Client: What surface of the target does this binder cover?

Consultant: The target is a PLAT domain-containing protein from a Flavobacteriales bacterium. The 77-residue minibinder covers its hydrophobic N-terminal helix, an acidic patch and neighbouring strands. All structures and binding outcomes here are computed predictions, not measurements.

Client: Here is the target: MNNLLTATLILAYLFLATACTKEQPEGDHAADITFRTDSSFTWRNDTVPLSDTLHIGINVSKGSDDIRSFFVDVAYDNGPRLRQDSVHVDSDPFTFVKTVITRDQAGTETWWFSVREYDGDITQRALTLTAQ

And the starting binder: QLLRRLIIKFLKRFFRSYLYRQQRRLKEQHPDVYTAADKDDEGEPVYVPKNPDANPEAAQRLRRLRKRMRAVLRALQ

Computed backbone of the complex, before any changes:
Amino acid sequence: MNNLLTATLILAYLFLATACTKEQPEGDHAADITFRTDSSFTWRNDTVPLSDTLHIGINVSKGSDDIRSFFVDVAYDNGPRLRQDSVHVDSDPFTFVKTVITRDQAGTETWWFSVREYDGDITQRALTLTAQ
Amino acid sequence: QLLRRLIIKFLKRFFRSYLYRQQRRLKEQHPDVYTAADKDDEGEPVYVPKNPDANPEAAQRLRRLRKRMRAVLRALQ
């Protein structure tokens, strides 16, 4: 048993040392999320009217790994992220339009647009709207 | 043999715990940089940069950590 414990500690140390390296596999890159900027789309942090209707257009291109899902969350002020949409993605590129009805009281709302890859990584972008 | 299976099981738990601990440590050290985006298949939070455009290196740091740990876990299967 002492030899087994010693071998286990050596193997754990080897894997830990390998895991501590910061080198990235060559050619790995994350999915790309961009906002549509053509007329009438909201695409940057901005001040917006209360109880207004906006549209955010999202384009997603895969990175090195295929896209599994896309989801949208909103957080009001410093509150928690609240899931709004969850979509299985079976295409590349993927496009989505989110219709936003802005809050009815002054404050901020941060909209998060996230892509989950099959390897489990998440890439996201956010827009913060200040309602007044 | 049973000993090999026990060692592999222990190593899988050890490296999975290491991954989650390192992600949590990054979030705790830099709470203004990272946020929880979703949960993985194990129910653990996946941390991402709050502002990937302003801090692309933060996104790459987490991506490297996760990719390396998943590779280790696959090698143990």

The first mutant combines V48L, K67Y and R68T. Binder V48 rests on target I122 and Q124, K67 pairs with target D28, D65 and D119, and R68 touches target T21. Which way does affinity shift?

Consultant: Sharply downward, in the prediction, with no reliable placement on the target. Losing lysine's charge beside those aspartates is a plausible cause, though simultaneous replacements cannot be separated. The start remains the incumbent, the best design so far, on which each mutant is built.

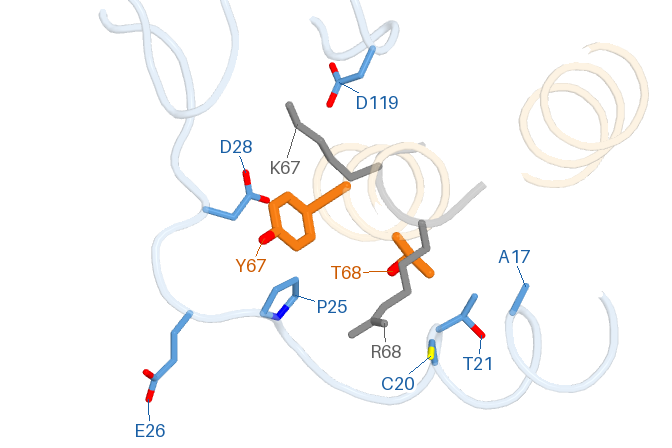
K67Y and R68T, with old side chains gray, new ones orange, and target residues including T21, D28 and D119 blue. Dashes in these pictures mark polar contacts in a single prediction; only those that persist from model to model count as bonds in the text.

Client: Binder I7 grazes target T8, F14 has no steady partner, and R63 forms salt bridges with target D28, D65, E117 and D121. Weaker or stronger with I7M, F14E and R63Y?

Consultant: Predicted to be far weaker, without a dependable pose. Tyrosine probably cannot stand in for a positive charge surrounded by carboxylates.

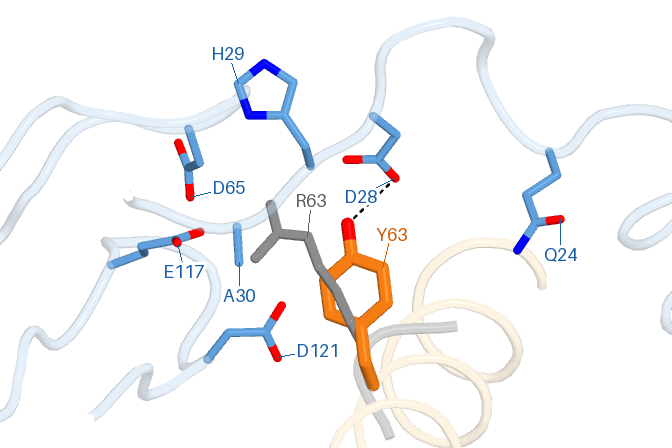
R63Y with target D28, D65, E117 and D121.

Client: Suppose F10R, L26A and N51Q go in, all at positions lacking steady target contact. What happens to binding?

Consultant: Predicted binding increases, and this becomes the incumbent. The new residues make no steady contacts either, while binder K67 trades its salt bridge with target D28 for one with E117. The contacts do not clearly explain the gain.

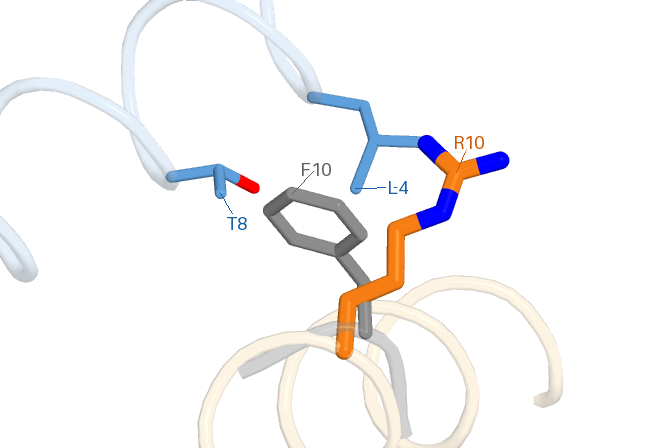
F10R with target L4 and T8.

Client: Binder D38 lies against target F71 and pairs with R83 and R116; binder D40 brushes that R116, and V72 now has no steady partner. Do D38F, D40Y and V72L enhance affinity over the incumbent?

Consultant: No, expected affinity is greatly diminished, and the placement is uncertain. Phenylalanine offers the two arginines no countercharge, which may be the main cost.

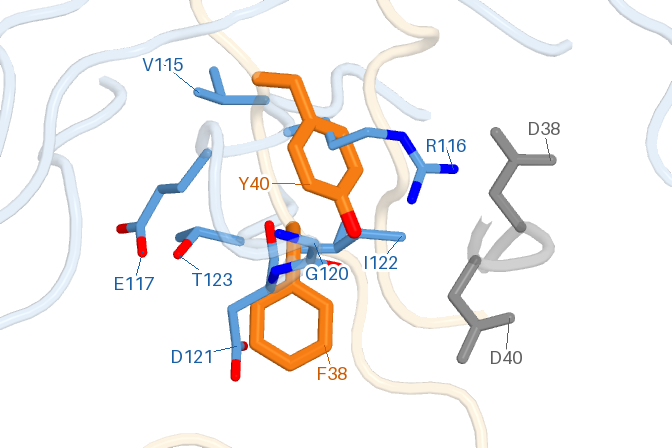
D38F and D40Y overlaid on the incumbent's pose, with target R116, G120 and I122.

Client: Which direction for L3F, D38L and R70N? Binder L3 skims target L4, D38 holds the arginine pair, and R70 bonds to the target's D119 backbone and D121 carboxylate.

Consultant: Predicted affinity drops steeply, and no convincing complex forms. Neutral side chains remove salt bridges at two separate patches, and either loss could be responsible.

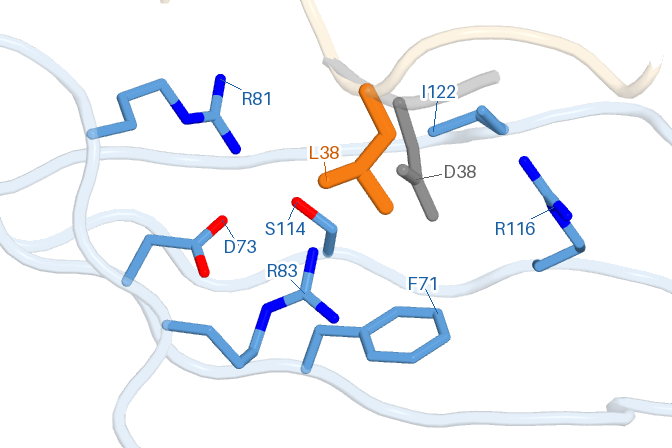
D38L with target F71, R83 and R116.

Client: Weaker or stronger with F14V, D38V and P52Y? Binder F14 has no lasting contact, D38 pairs with target R83 and R116, and P52 leans on target R125.

Consultant: Much weaker, as modelled, with no settled pose. Valine suits strands in general, but this strand position seems to need aspartate's charge.

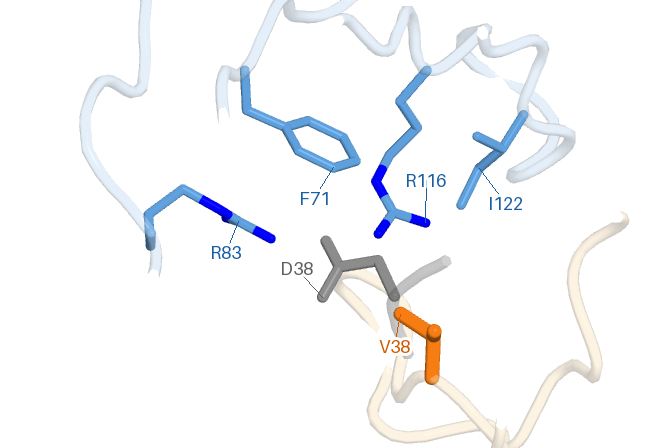
D38V overlaid on the incumbent's pose, with target F71, R83 and R116.

Client: Take K27R, A37G and K39E. Binder K27 lacks a steady partner, A37 sits on target I122, and K39 makes a backbone hydrogen bond to target R116. What happens?

Consultant: Computed binding decreases greatly, leaving the arrangement unresolved. Glycine may loosen the strand and lose packing, while glutamate adds negative charge to an already acidic stretch of the binder.

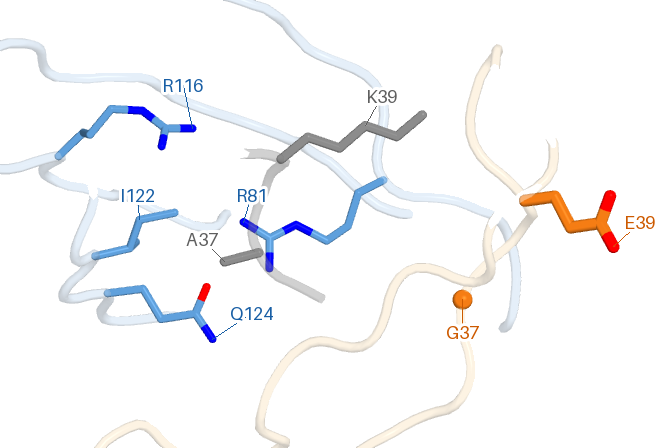
A37G and K39E overlaid on the incumbent's pose, with target R116 and I122.

Client: Do P49M, R68K and R74K enhance affinity? Binder P49 has a backbone bond to target Q124, R68 now bonds to the backbone of target A19 and K22, and R74 holds nothing steadily.

Consultant: No, predicted affinity is diminished. M49 keeps the backbone bond and K74 stays free, but K68 merely rests against target T21 and Q24, and binder R70 loses its packing against target D119. Lysine may be unable to reproduce arginine's spread of hydrogen bonds.

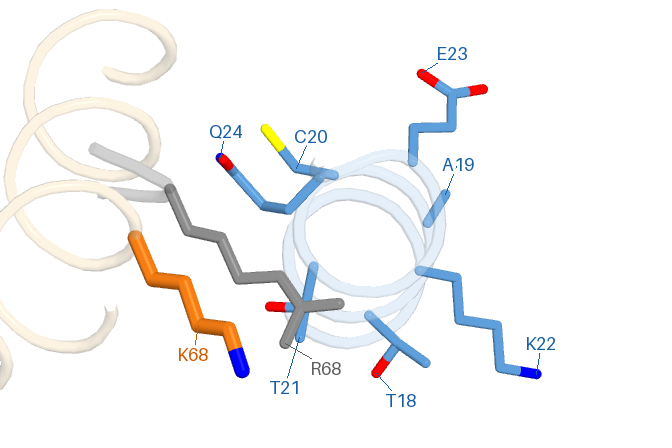
R68K with target A19, T21, K22 and Q24.

Client: Where do D38P, K50R and R70L move affinity? Binder D38 engages the target's arginines, K50 grazes target W112, and R70 holds target D119 and D121.

Consultant: Far downward, by prediction, with no trustworthy pose. Two interface charges disappear, and proline, lacking a backbone NH, may also distort the strand.

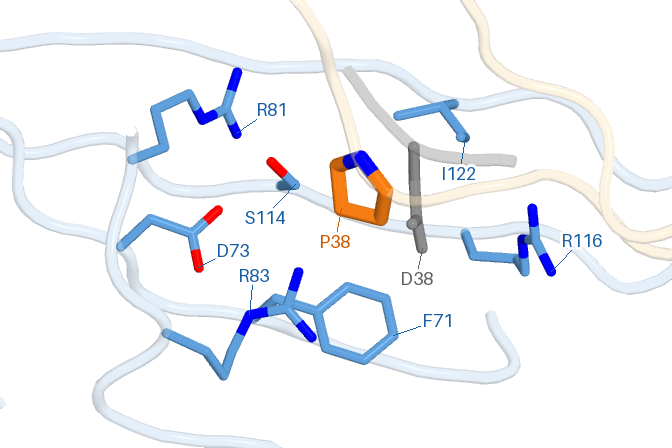
D38P with target F71, R83 and R116.

Client: Binder R10 has no steady partner, D38 bridges target R83 and R116, and R68 bonds to target A19 and K22. Weaker or stronger with R10I, D38V and R68Y?

Consultant: Expected to be far weaker, and the binder cannot be placed reliably. The missing aspartate is again a suspect, perhaps compounded by losing arginine's hydrogen bonds.

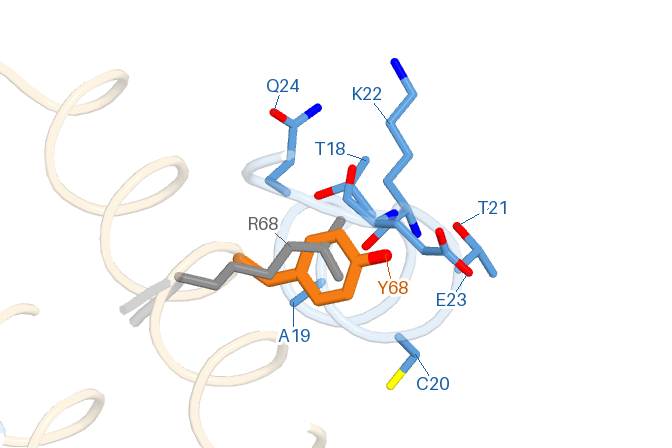
R68Y overlaid on the incumbent's pose, with target A19, T21 and K22.

Client: What happens to binding with R25K, Y34F and N55H? None of the old residues touches the target consistently.

Consultant: Predicted binding increases greatly, making this the incumbent. The new residues also lack steady contacts, but elsewhere binder Y18 gains packing with target C20, Q51 with target A126, and R64 forms a salt bridge with target E23. An indirect effect on the binder's shape is possible, but no single replacement can be credited.

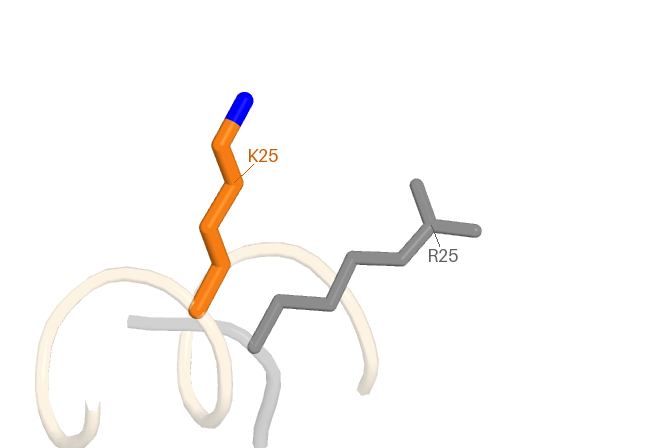
R25K, with no target residue near enough to draw.

Client: Is affinity enhanced by A37P, D38E and K50I? Binder A37 now has a backbone bond to target R81 and touches I122, D38 pairs with target R83 and R116, and K50 lies on target W112.

Consultant: No, modelled affinity is much diminished, and the binder shifts. I50 keeps its contact, P37 disengages, and E38 turns to target R81 and I122. Binder D41 gains a salt bridge with target R68, while the first helix loses packing on target L16. Charge alone may not suffice at position 38, although the adjacent proline could equally be responsible.

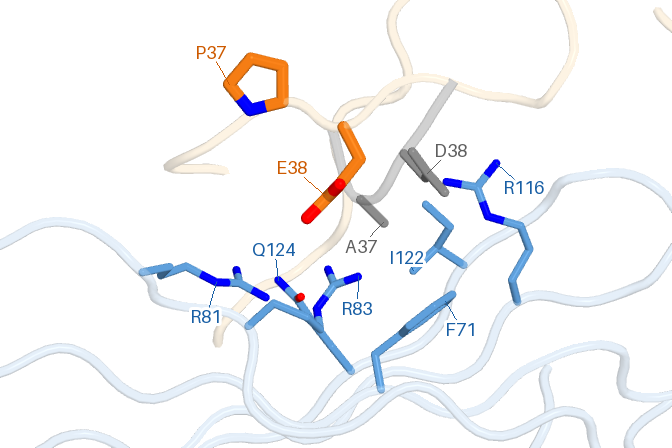
D38E and A37P with target R81, R83, R116 and I122.

Client: Which direction for R63A, R64A and M69H? Binder R63 sits in the acidic patch, R64 contacts target E23 and Q24, and M69 brushes target A19.

Consultant: Steeply downward is the prediction, with no clear docking. Alanine has neither arginine's reach nor its charge, probably leaving those acids without partners.

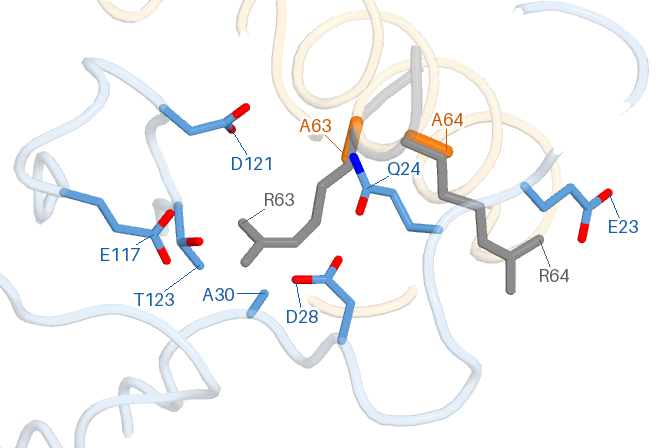
R63A and R64A overlaid on the incumbent's pose, with target E23, D28, E117 and D121.

Client: Weaker or stronger with R10G, D38L and K67Q? Binder R10 is unengaged, D38 holds the arginine pair, and K67 pairs with target D65, E117 and D119.

Consultant: Far weaker, as computed, and without a credible pose. Glutamine can hydrogen-bond, but neither it nor leucine forms salt bridges, so both charged patches probably suffer.

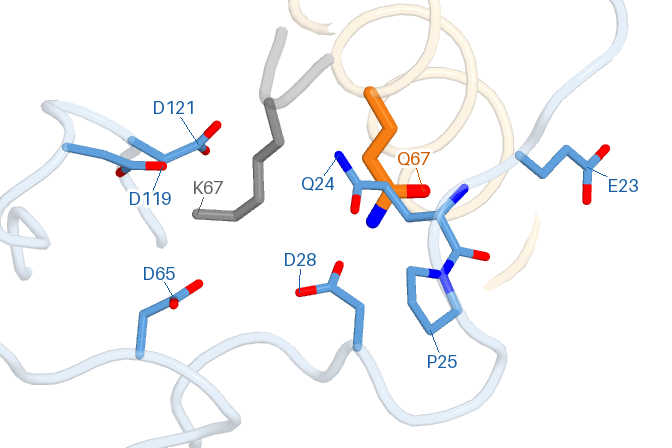
K67Q overlaid on the incumbent's pose, with target D28, D65 and D119.

Client: Consider F15I, R63S and R64H. Binder F15 nestles against the target's A12, F15 and L16, R63 bridges the acidic patch, and R64 pairs with target E23. What happens?

Consultant: Predicted binding decreases sharply. I15 retains only target L16, S63 hydrogen-bonds to target D121, and H64 touches target Q24 and bonds to D28. These hydrogen bonds appear to be poor substitutes for the arginines' salt bridges.

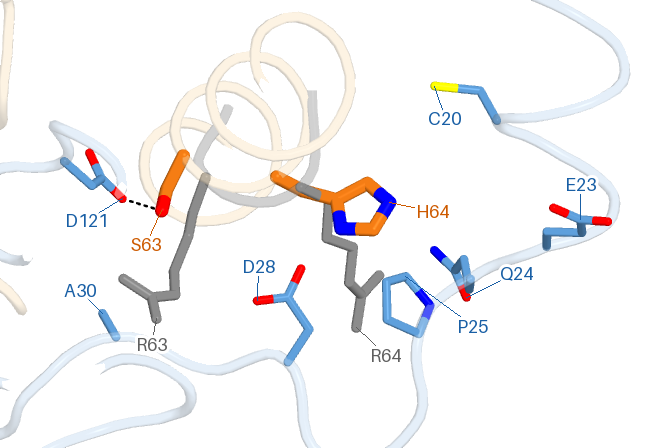
R63S and R64H with target E23, Q24, D28 and D121.

Client: Do F14E, K67F and R70M enhance affinity? Binder F14 now rests on target A12 and L16, while K67 and R70 engage the acids around target D119.

Consultant: No, expected affinity is greatly diminished, and the pose moves. E14 has no steady contact, F67 and M70 only lean on target D119, and binder F15 and Y18 leave target L16. The likely problem is mismatched chemistry: a charge facing a hydrophobic helix, and hydrophobic groups facing acids.

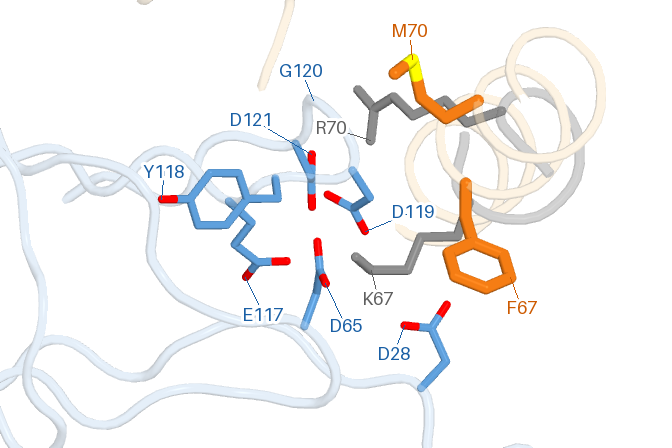
K67F and R70M with target D65, E117, D119 and D121.

Client: Which way with R10G, F15Y and Q60K? Binder R10 has no steady partner, F15 lies against the target helix, and Q60 skims target D28.

Consultant: Neither way; predicted affinity is about unchanged, so the incumbent stays. G10 and K60 make no steady contacts, Y15 only grazes target Y13 and L14, and binder F14 and Y18 lose target L16. This suggests that the exact packing between helices is negotiable.

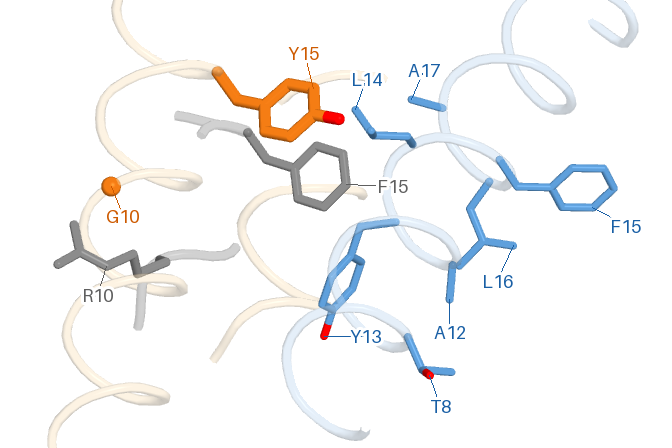
F15Y and R10G with target A12, Y13, L14 and L16.

Client: Weaker or stronger with D38E, K67T and R70H? Binder D38 pairs with target R83 and R116, and K67 and R70 with the acidic patch.

Consultant: Much weaker in the prediction, with no dependable placement. Threonine and mostly neutral histidine probably serve the acids poorly, so the cost of the longer glutamate remains unclear.

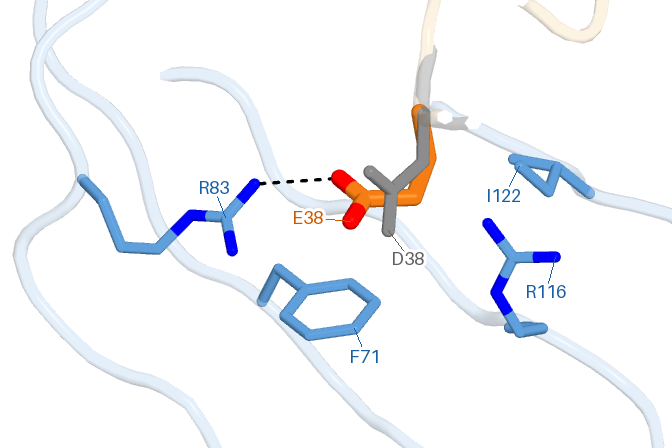
D38E with target F71, R83, R116 and I122.

Client: Suppose R10F, Y20R and K50V go in. Binder R10 and Y20 have no regular partners, and K50 rests on target W112. What happens to binding?

Consultant: Modelled binding stays about level, and the incumbent is kept. F10 and R20 remain unengaged, and V50 only brushes W112 and its neighbours. Binder D40 gains target G120 and D41 pairs with target R68, perhaps offsetting lost packing on target L16. Restoring F10 without evident cost also cautions against crediting F10R for the earlier gain.

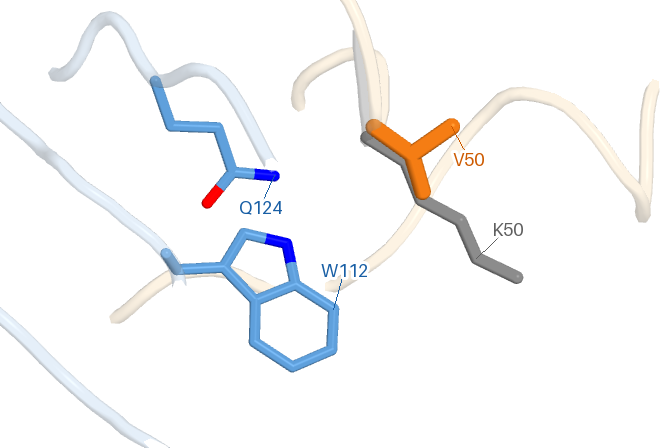
K50V with target W112 and Q124.

Client: Which design comes out best overall?

Consultant: The one carrying F10R, L26A and N51Q together with R25K, Y34F and N55H. It is predicted to bind far better than the start, with a confidently modelled interface. Its sequence is: QLLRRLIIKRLKRFFRSYLYRQQRKAKEQHPDVFTAADKDDEGEPVYVPKQPDAHPEAAQRLRRLRKRMRAVLRALQ

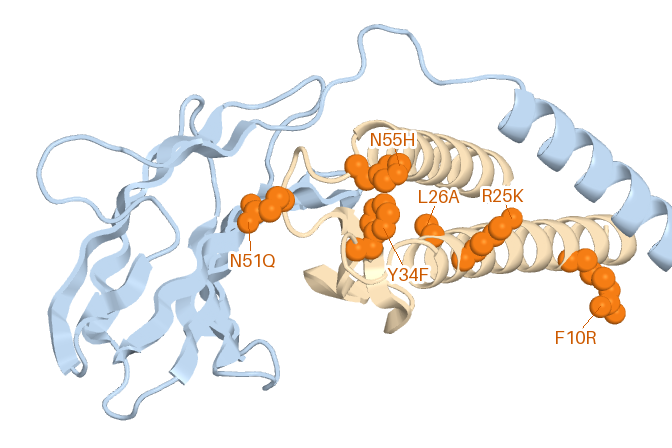
The final complex, with the target pale blue, the binder pale orange, and side chains differing from the start as orange spheres.

Client: So what does this target want from a binder?

Consultant: The predictions favor complementary charge at two patches. On the binder's second helix, they favor long, positive side chains at R63, K67 and R70, facing target D28, D65, E117, D119 and D121, with arginines at binder 64, 66 and 68 in support. On the first strand, they favor aspartate at 38, against target R83 and R116. Every mutant altering 38, 63, 67 or 70 is predicted to bind far worse, though each carries other replacements too.

Around these, binder A37, V46 and V48 supply compact hydrophobic packing on target I122, while A37, K39 and P49 make backbone hydrogen bonds. Hydrophobic binder L11, F14, F15 and Y18 cover the target helix, where the details seem more forgiving.

The predictions argue against neutralizing the charged anchors or making them hydrophobic, and probably against proline or glycine at 37 and 38. They favor keeping that interface intact and varying positions outside it, where the gains here arise for reasons the contacts only partly explain.